# Side-chain swaps in a minibinder against the terephthalate 1,2-dioxygenase beta subunit

A lone tryptophan marks a site built from helices, strands and loops on the target, subunit beta 1 of the terminal oxygenase component of terephthalate 1,2-dioxygenase from Burkholderiales. Every structure and binding effect described here is predicted by computation, not measured.

Target sequence: MEKLRLTPELAFRVETLLAEYVDCIDDERYAEWPAFFDDRCLYKIITRDNHRRKLPIGLMYCDNRNMLRDRITSMKSANVYEPHTYRHALSRTVLSERPDGSIGARTGYIVARIMHDGQTDLFSTGVYEDSIAEVDGRLMFKERVVVIDSTSIDALLVIPL

Starting 63-residue minibinder: MTKEELLKLFAEALLQVYRLFKKHPKNRFLNRKDAEKNYKHQIKKQGYTDDDFAEVLKEVKKN

Folding the sequences together gives this model.
């Protein structure tokens, strides 16, 4: 794993990774989702309150790529109900160099849900707290902690965040 | 935080997931088994045992 230096060029590559991630989800290309993560990764969904309290509990906790693949398999096996369209909007990312040589990225998000009847509502809001490393010339998530603003877990029902 | 406090927090979180399955049967993200497996995985990452997870399940069932 290479130590990353924060440059304008690296910042652009990080922003591209973040954009590609949400594009993948919004396009329903779920089979491609696990490949954004290193094999030994952390993907965790946690409420804002629990995250601030530093509690070791997640609404979802996956610590390797195979667990991410299992989540996609589970989604496909769920009973069919009305398909909805989802759209992420991301804030500007705050970047930092982390002591372990990865790049820290903190990005606000809003996910809109477009229902079959055309109604649009707010599905989820929160912050991504990421650790990003370069593996074989490709940026990958070492960690993605999804800090959701709501105490409701409805956002976990349908898609990865 | 004590072991008992932490296991109670996991029970409360899992109960919230069960209520979601009951309230919104068409909006399933995970089946019940997958949710239990994930919380069991988290408890074991904290250094606790299968018996400790059984206590979590007992606390949930007191609902």
């Amino acid at each position: 794993m290479e130590k990353l230096r924060l440059t304008p060029e690296l910042a652009f590559r990080v922003e591209t990774l973040l954009a590609e991630y949400v594009d993948c989800i919004d396009d329903e290309r779920y089979a491609e989702w696990p490949a954004f993560f290193d094999d030994r990764c952390l993907y965790k969904i946690i409420t804002r309150d629990n995250h601030r309290r530093k509690l070791p509990i997640g609404l979802m906790y996956c610590d390797n790529r195979n667990m991410l693949r299992d989540r996609i398999t589970s989604m496909k096996s769920a009973n069919v109900y009305e398909p909805h369209t989802y759209r992420h909007a991301l804030s500007r990312t705050v970047l930092s160099e982390r002591p372990d040589g990865s790049i820290g990225a903190r990005t606000g998000y809003i996910v809109a849900r477009i229902m079959h009847d055309g109604q649009t509502d707010l599905f989820s809001t929160g912050v991504y707290e990421d650790s990003i490393a370069e593996v074989d010339g490709r940026l990958m998530f070492k960690e993605r902690v999804v800090v959701i603003d709501s105490t409701s877990i409805d956002a976990l029902l349908v898609i990865p965040l | 935080m004590t072991k008992e406090e932490l296991l109670k927090l996991f029970a409360e979180a899992l109960l919230q997931v069960y209520r979601l399955f009951k309230k919104h049967p068409k909006n399933r993200f995970l089946n019940r088994k997958d949710a239990e497996k994930n919380y069991k995985h988290q408890i074991k990452k904290q250094g606790y045992t299968d018996d400790d997870f059984a206590e979590v399940l007992k606390e949930v069932k007191k609902n």

Each design is made from, and compared with, the best so far, called the reference. Swaps are always in the binder and carry forward only where stated.

## Design 1

Leu9Phe with Tyr39Leu ranks lower than the starting reference. In helix 1, Phe9 keeps target Leu55 and also reaches Ile57. In helix 2, Leu39 gives up the tyrosine's contact with target Ile57 and only grazes Gly58. That loss may outweigh the gain, but neither swap is tested alone.

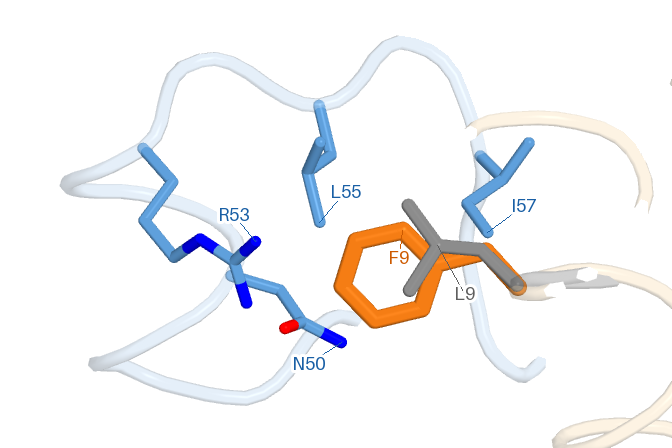
Leu9Phe, with the old side chain gray, the new one orange, and target residues including Leu55 and Ile57 blue. Throughout, dashed lines are the polar contacts of just the one model drawn; a bond that most other predictions lack is treated as absent in the text.

## Design 2

Gln16Ile, Lys26Ala and His41Asp are strongly disfavored by the calculation, which finds no reliable pose. Binder Gln16 and Lys26 are peripheral in the reference, whereas His41 lies against target Tyr61 and Met67 and hydrogen-bonds to Asp63. An aspartate there would plausibly repel that carboxylate.

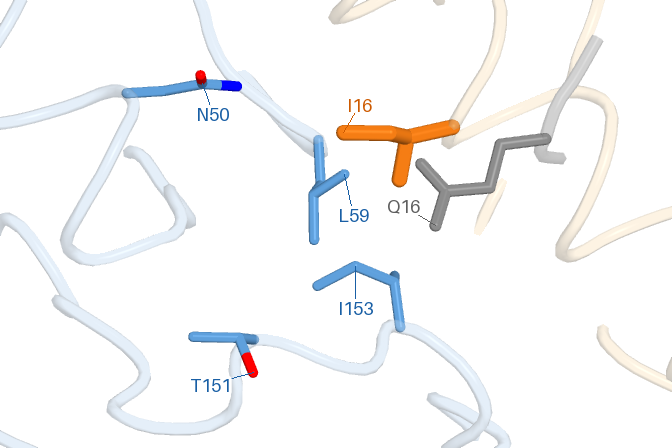
Gln16Ile beside target Asn50, Leu59, Thr151 and Ile153.

## Design 3

With Arg28Leu, Phe29Arg and Gln42Ile, the binder scores far below the reference and cannot be placed confidently. Its loop residue Phe29 normally sits among target Met60, Met75 and Leu156 to Val158, likely a poor setting for a charge. Isoleucine also lacks the amide with which Gln42 can bond to the target's Gly58 backbone.

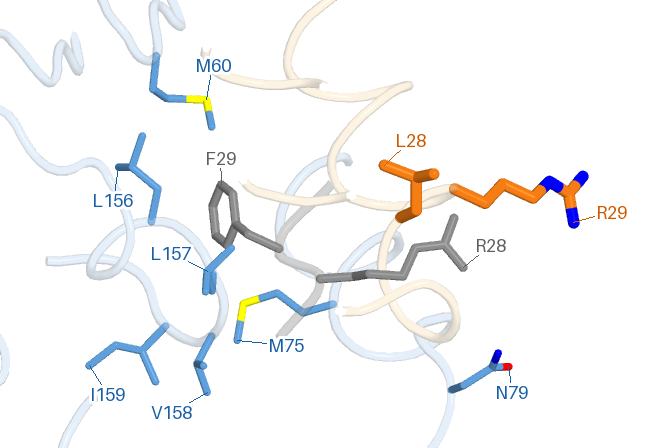
Phe29Arg and Arg28Leu laid onto the reference pose, near target Met60, Met75 and Leu157.

## Design 4

Arg28Ser leaves the ranking essentially unchanged. The loop arginine only brushes target Ala78, Asn79 and Leu157, and serine makes no lasting contact, so there appears to be little to lose.

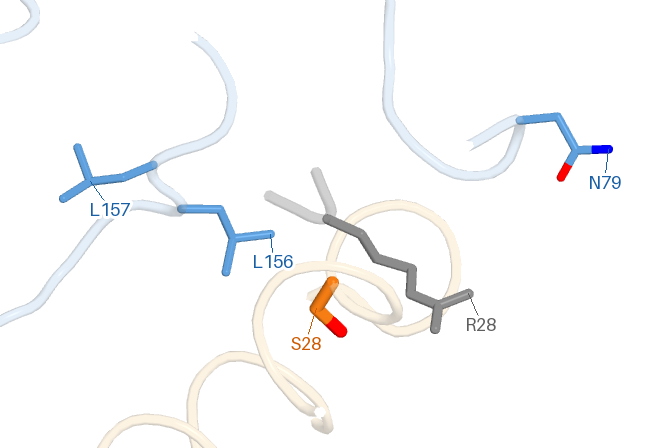
Arg28Ser with target Asn79, Leu156 and Leu157.

## Design 5

Lys26Met plus Gln46Ile scores about level with the reference. Met26 settles against target Tyr81 and Glu82, while Ile46 meets target Pro56 as glutamine does. Binder Phe29 loses target Met75, which may offset the added packing.

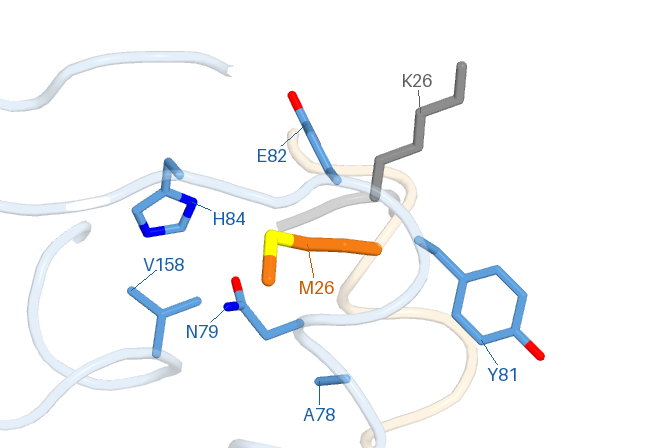
Lys26Met near target Tyr81, Glu82 and His84.

## Design 6

His41Ser and Gln46Phe are expected to make a much weaker binder. No dependable pose emerges. Serine is probably too short to cover target Tyr61, Asp63 and Met67 as histidine does, although a bulky ring beside target Pro56 could also be responsible.

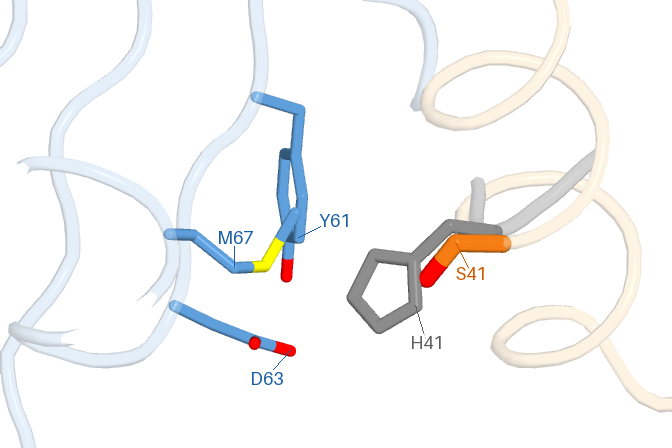
His41Ser laid onto the reference pose, with target Tyr61, Asp63 and Met67.

## Design 7

The calculation disfavors Phe29Leu combined with His41Phe. Leu29 loses the ring's hydrophobic contacts and the backbone hydrogen bond to target Leu157. Phe41 still covers target Tyr61, Asp63 and Met67, but has no nitrogen to hydrogen-bond with Asp63. Either loss could contribute.

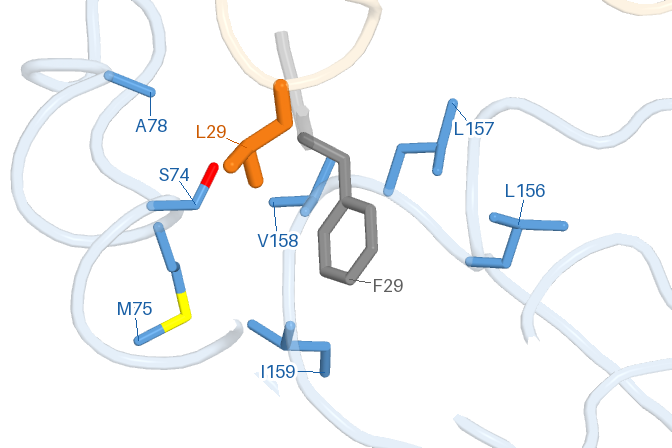
Phe29Leu near target Met75, Leu156, Leu157 and Val158.

## Design 8

Leu20Phe, Lys26Arg and Asn27Leu rank alongside the reference. Phe20 meets the same target residues as leucine (Ile153, Asp154 and Leu157), so the larger side chain finds no new partner. Arg26 leans on target Tyr81, while Leu27 loses only marginal contacts.

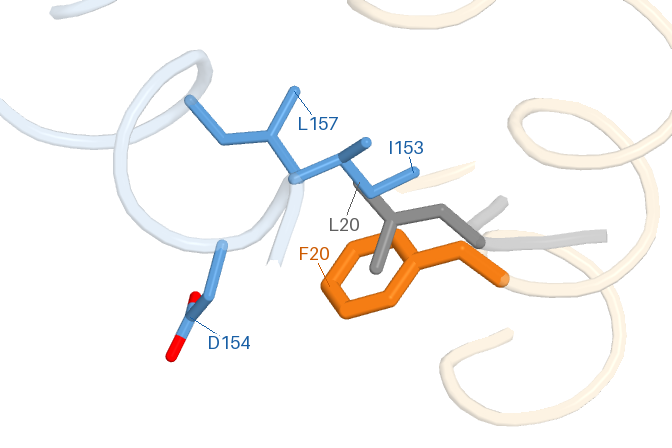
Leu20Phe with target Ile153, Asp154 and Leu157.

## Design 9

Leu9Gln, Arg28Lys and Asn38Ser are together neither favored nor disfavored. Gln9 adds a hydrogen bond to target Arg53, and Lys28 touches target Ala78 and Val80 while bonding backbone to backbone with Met75. The shorter Ser38 loses the bond to the target's Tyr61 backbone, so gains and losses may cancel.

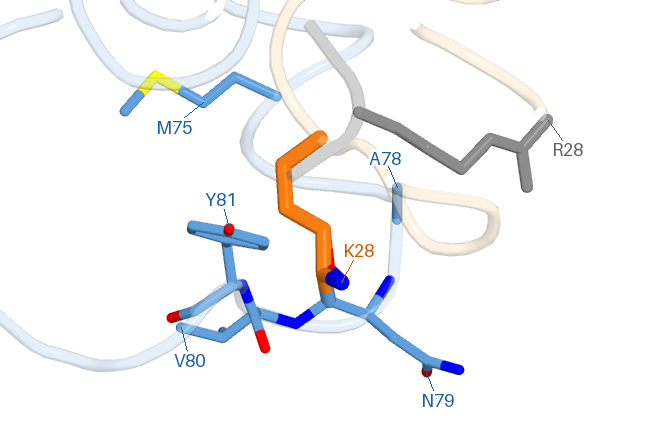
Arg28Lys with target Met75, Ala78 and Val80, the old binder laid onto the new pose.

## Design 10

Phe21Ile, Asn27Glu and Phe29Met score above the reference, and all three carry forward. Ile21 gains target Leu156, Glu27 skims target Val80, and binder Asn38 adds a hydrogen bond to the target's Leu59 backbone. Yet Met29 holds none of phenylalanine's contacts steadily, so the contacts do not readily explain the gain.

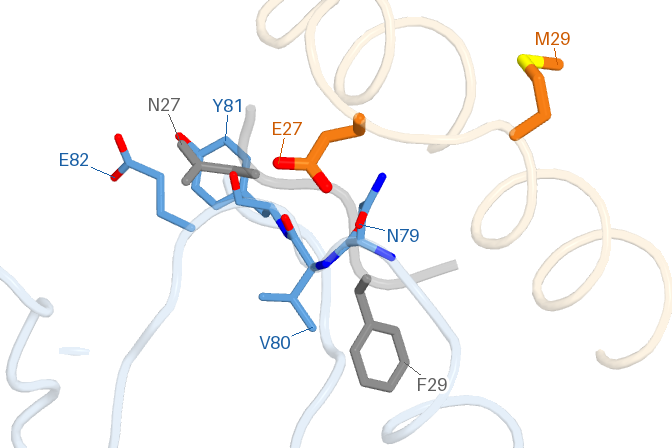
Phe29Met and Asn27Glu near target Asn79 to Glu82, the old binder laid onto the new pose.

## Design 11

Leu9Ala, Phe10Ile and Glu27Asp rank far lower than the new reference. Ala9 keeps target Leu55 but loses Ile57, which Ile10 still touches, and Asp27 remains peripheral. The pose shifts, separating binder Leu20 and Ile21 from target Leu156. Smaller side chains may seat helix 1 less well, though no swap is isolated.

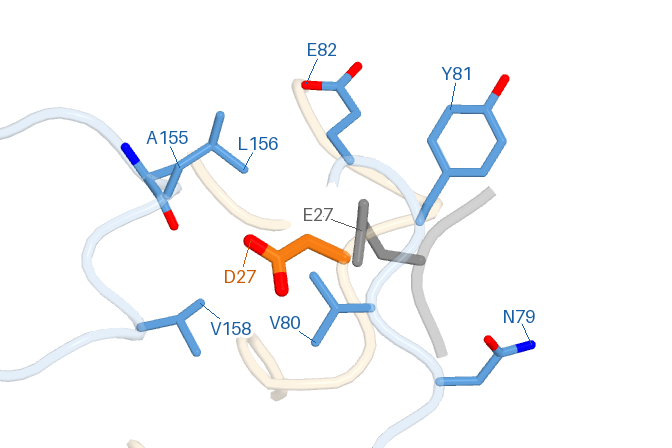
Glu27Asp with target Val80, Ala155, Leu156 and Val158.

## Design 12

Asn38Met alone is expected to give a stronger binder and is kept. Asparagine's hydrogen bonds to the target backbone at Gly58, Leu59 and Tyr61 give way to methionine's packing against Met60 and Tyr61. A flexible, nonpolar side chain seems to suit this hydrophobic strand better. The pose also shifts, bringing binder Met29 against target Trp33 and into a backbone hydrogen bond with Arg71, while binder Ile21 leaves target Leu156.

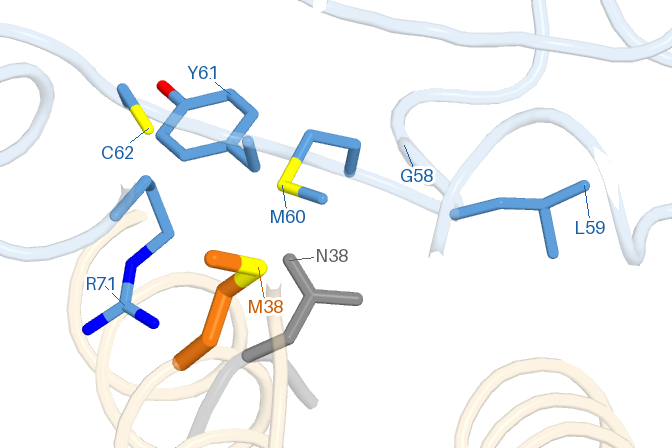
Asn38Met beside target Gly58 to Cys62 and Arg71.

## Design 13

The calculation favors Leu20Ala with Asp34Glu, and both join the reference. The longer Glu34 keeps the salt bridge to target Arg71 and regains a hydrogen bond to Ser74. Ala20 gives up target Leu157, which binder Val17 now touches, and binder Lys23 forms a salt bridge with target Asp154. Alanine may let helix 1 settle closer, but the credit cannot be divided.

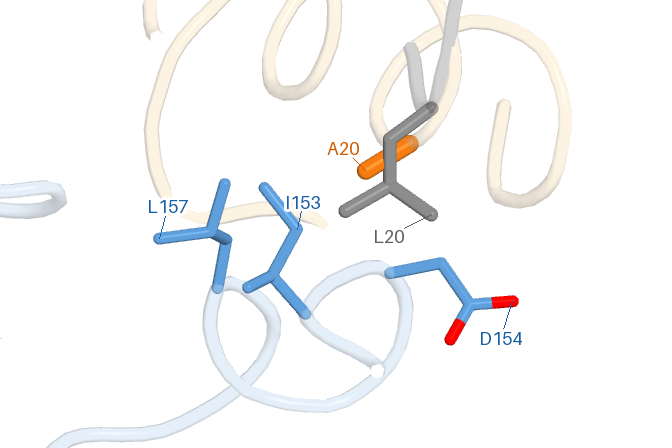
Leu20Ala with target Ile153, Asp154 and Leu157.

## Design 14

Leu30Met and Met38Asn score far below the reference. Met30 reaches target Ala78, and Asn38 recovers its bonds to the target backbone but no longer rests against Tyr61. The pose shifts, and binder Val17 and Lys23 lose their packing with target Leu157 and Asp154, respectively. The restored bonds apparently do not compensate.

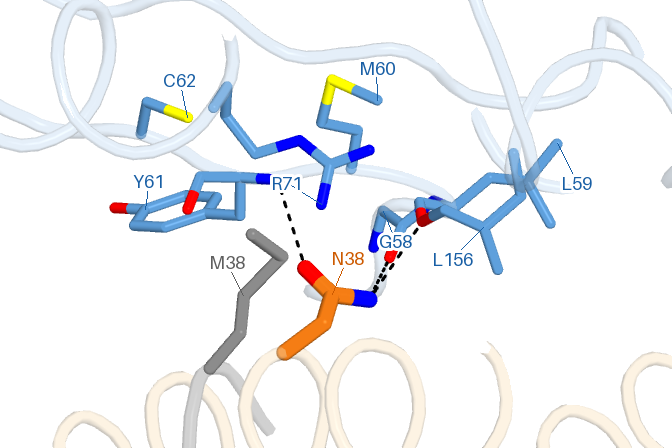
Met38Asn near target Gly58, Leu59, Met60 and Tyr61.

## Design 15

Lys26His ranks about the same as the reference. Histidine lies against target Val80 and Tyr81, on a loop that lysine only skirts. As in designs 5 and 8, closer contact there brings no evident predicted benefit.

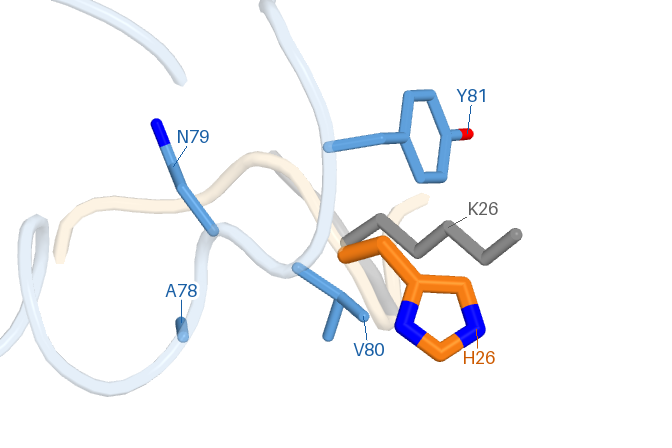
Lys26His beside target Ala78 to Tyr81.

## Design 16

A much weaker binder is expected from Leu9Glu, Arg28Ser and Met38Asn. Glu9 gains a salt bridge to target Arg53, Ser28 loses target Ala78, and Asn38 again trades packing for bonds to the target backbone. The pose shifts with the same helix 1 losses as in design 14, pointing to the shared Met38Asn as the likely cause.

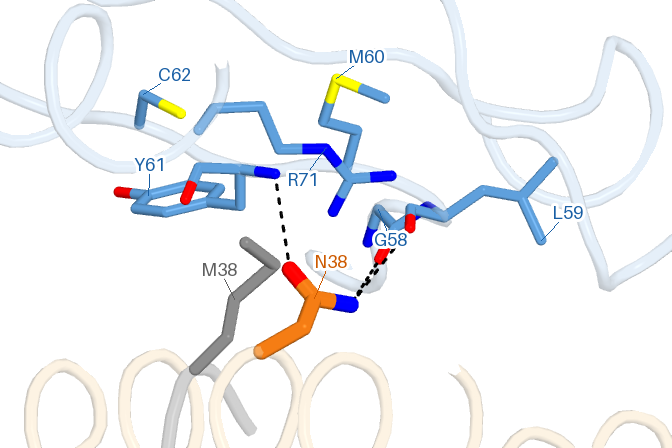
Met38Asn with target Gly58 to Cys62 and Arg71.

## What the predictions favor

Design 13 is the overall best and ranks far higher than the start. It carries Leu20Ala, Phe21Ile, Asn27Glu, Phe29Met, Asp34Glu and Asn38Met, and its interface is predicted with confidence.

Final sequence: MTKEELLKLFAEALLQVYRAIKKHPKERMLNRKEAEKMYKHQIKKQGYTDDDFAEVLKEVKKN

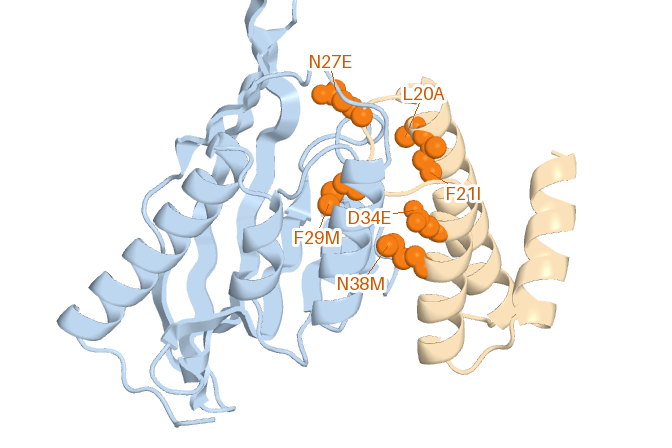
The final complex, with the target pale blue, the binder pale orange, and side chains that differ from the start as orange spheres.

The predictions favor a nonpolar center edged by polar pairs. The clearest preference, isolated by a single swap, is for methionine over asparagine at binder position 38, against target Met60 and Tyr61. Binder Met29 finishes among target Trp33, Met60 and Leu157 to Pro160, suggesting that a flexible hydrophobic residue suits this position too.

Around that center, the favored binder has an acid at 34 for target Arg71, His41 and Lys45 for target Asp63, and Gln42 for the target's Gly58 backbone. Helix 1 offers sizeable nonpolar residues at 9 and 10 to target Ile57, a small one at 20 to Ile153, and Lys23 to Asp154. These preferences rest on modelled contacts and combined swaps, so they are less certain.

With the same caution, the predictions argue against replacing binder His41, putting arginine at 29, or shrinking 9 and 10 together. They show no reward for extra packing from position 26, and they disfavor trading the methionine at 38 for asparagine's hydrogen bonds.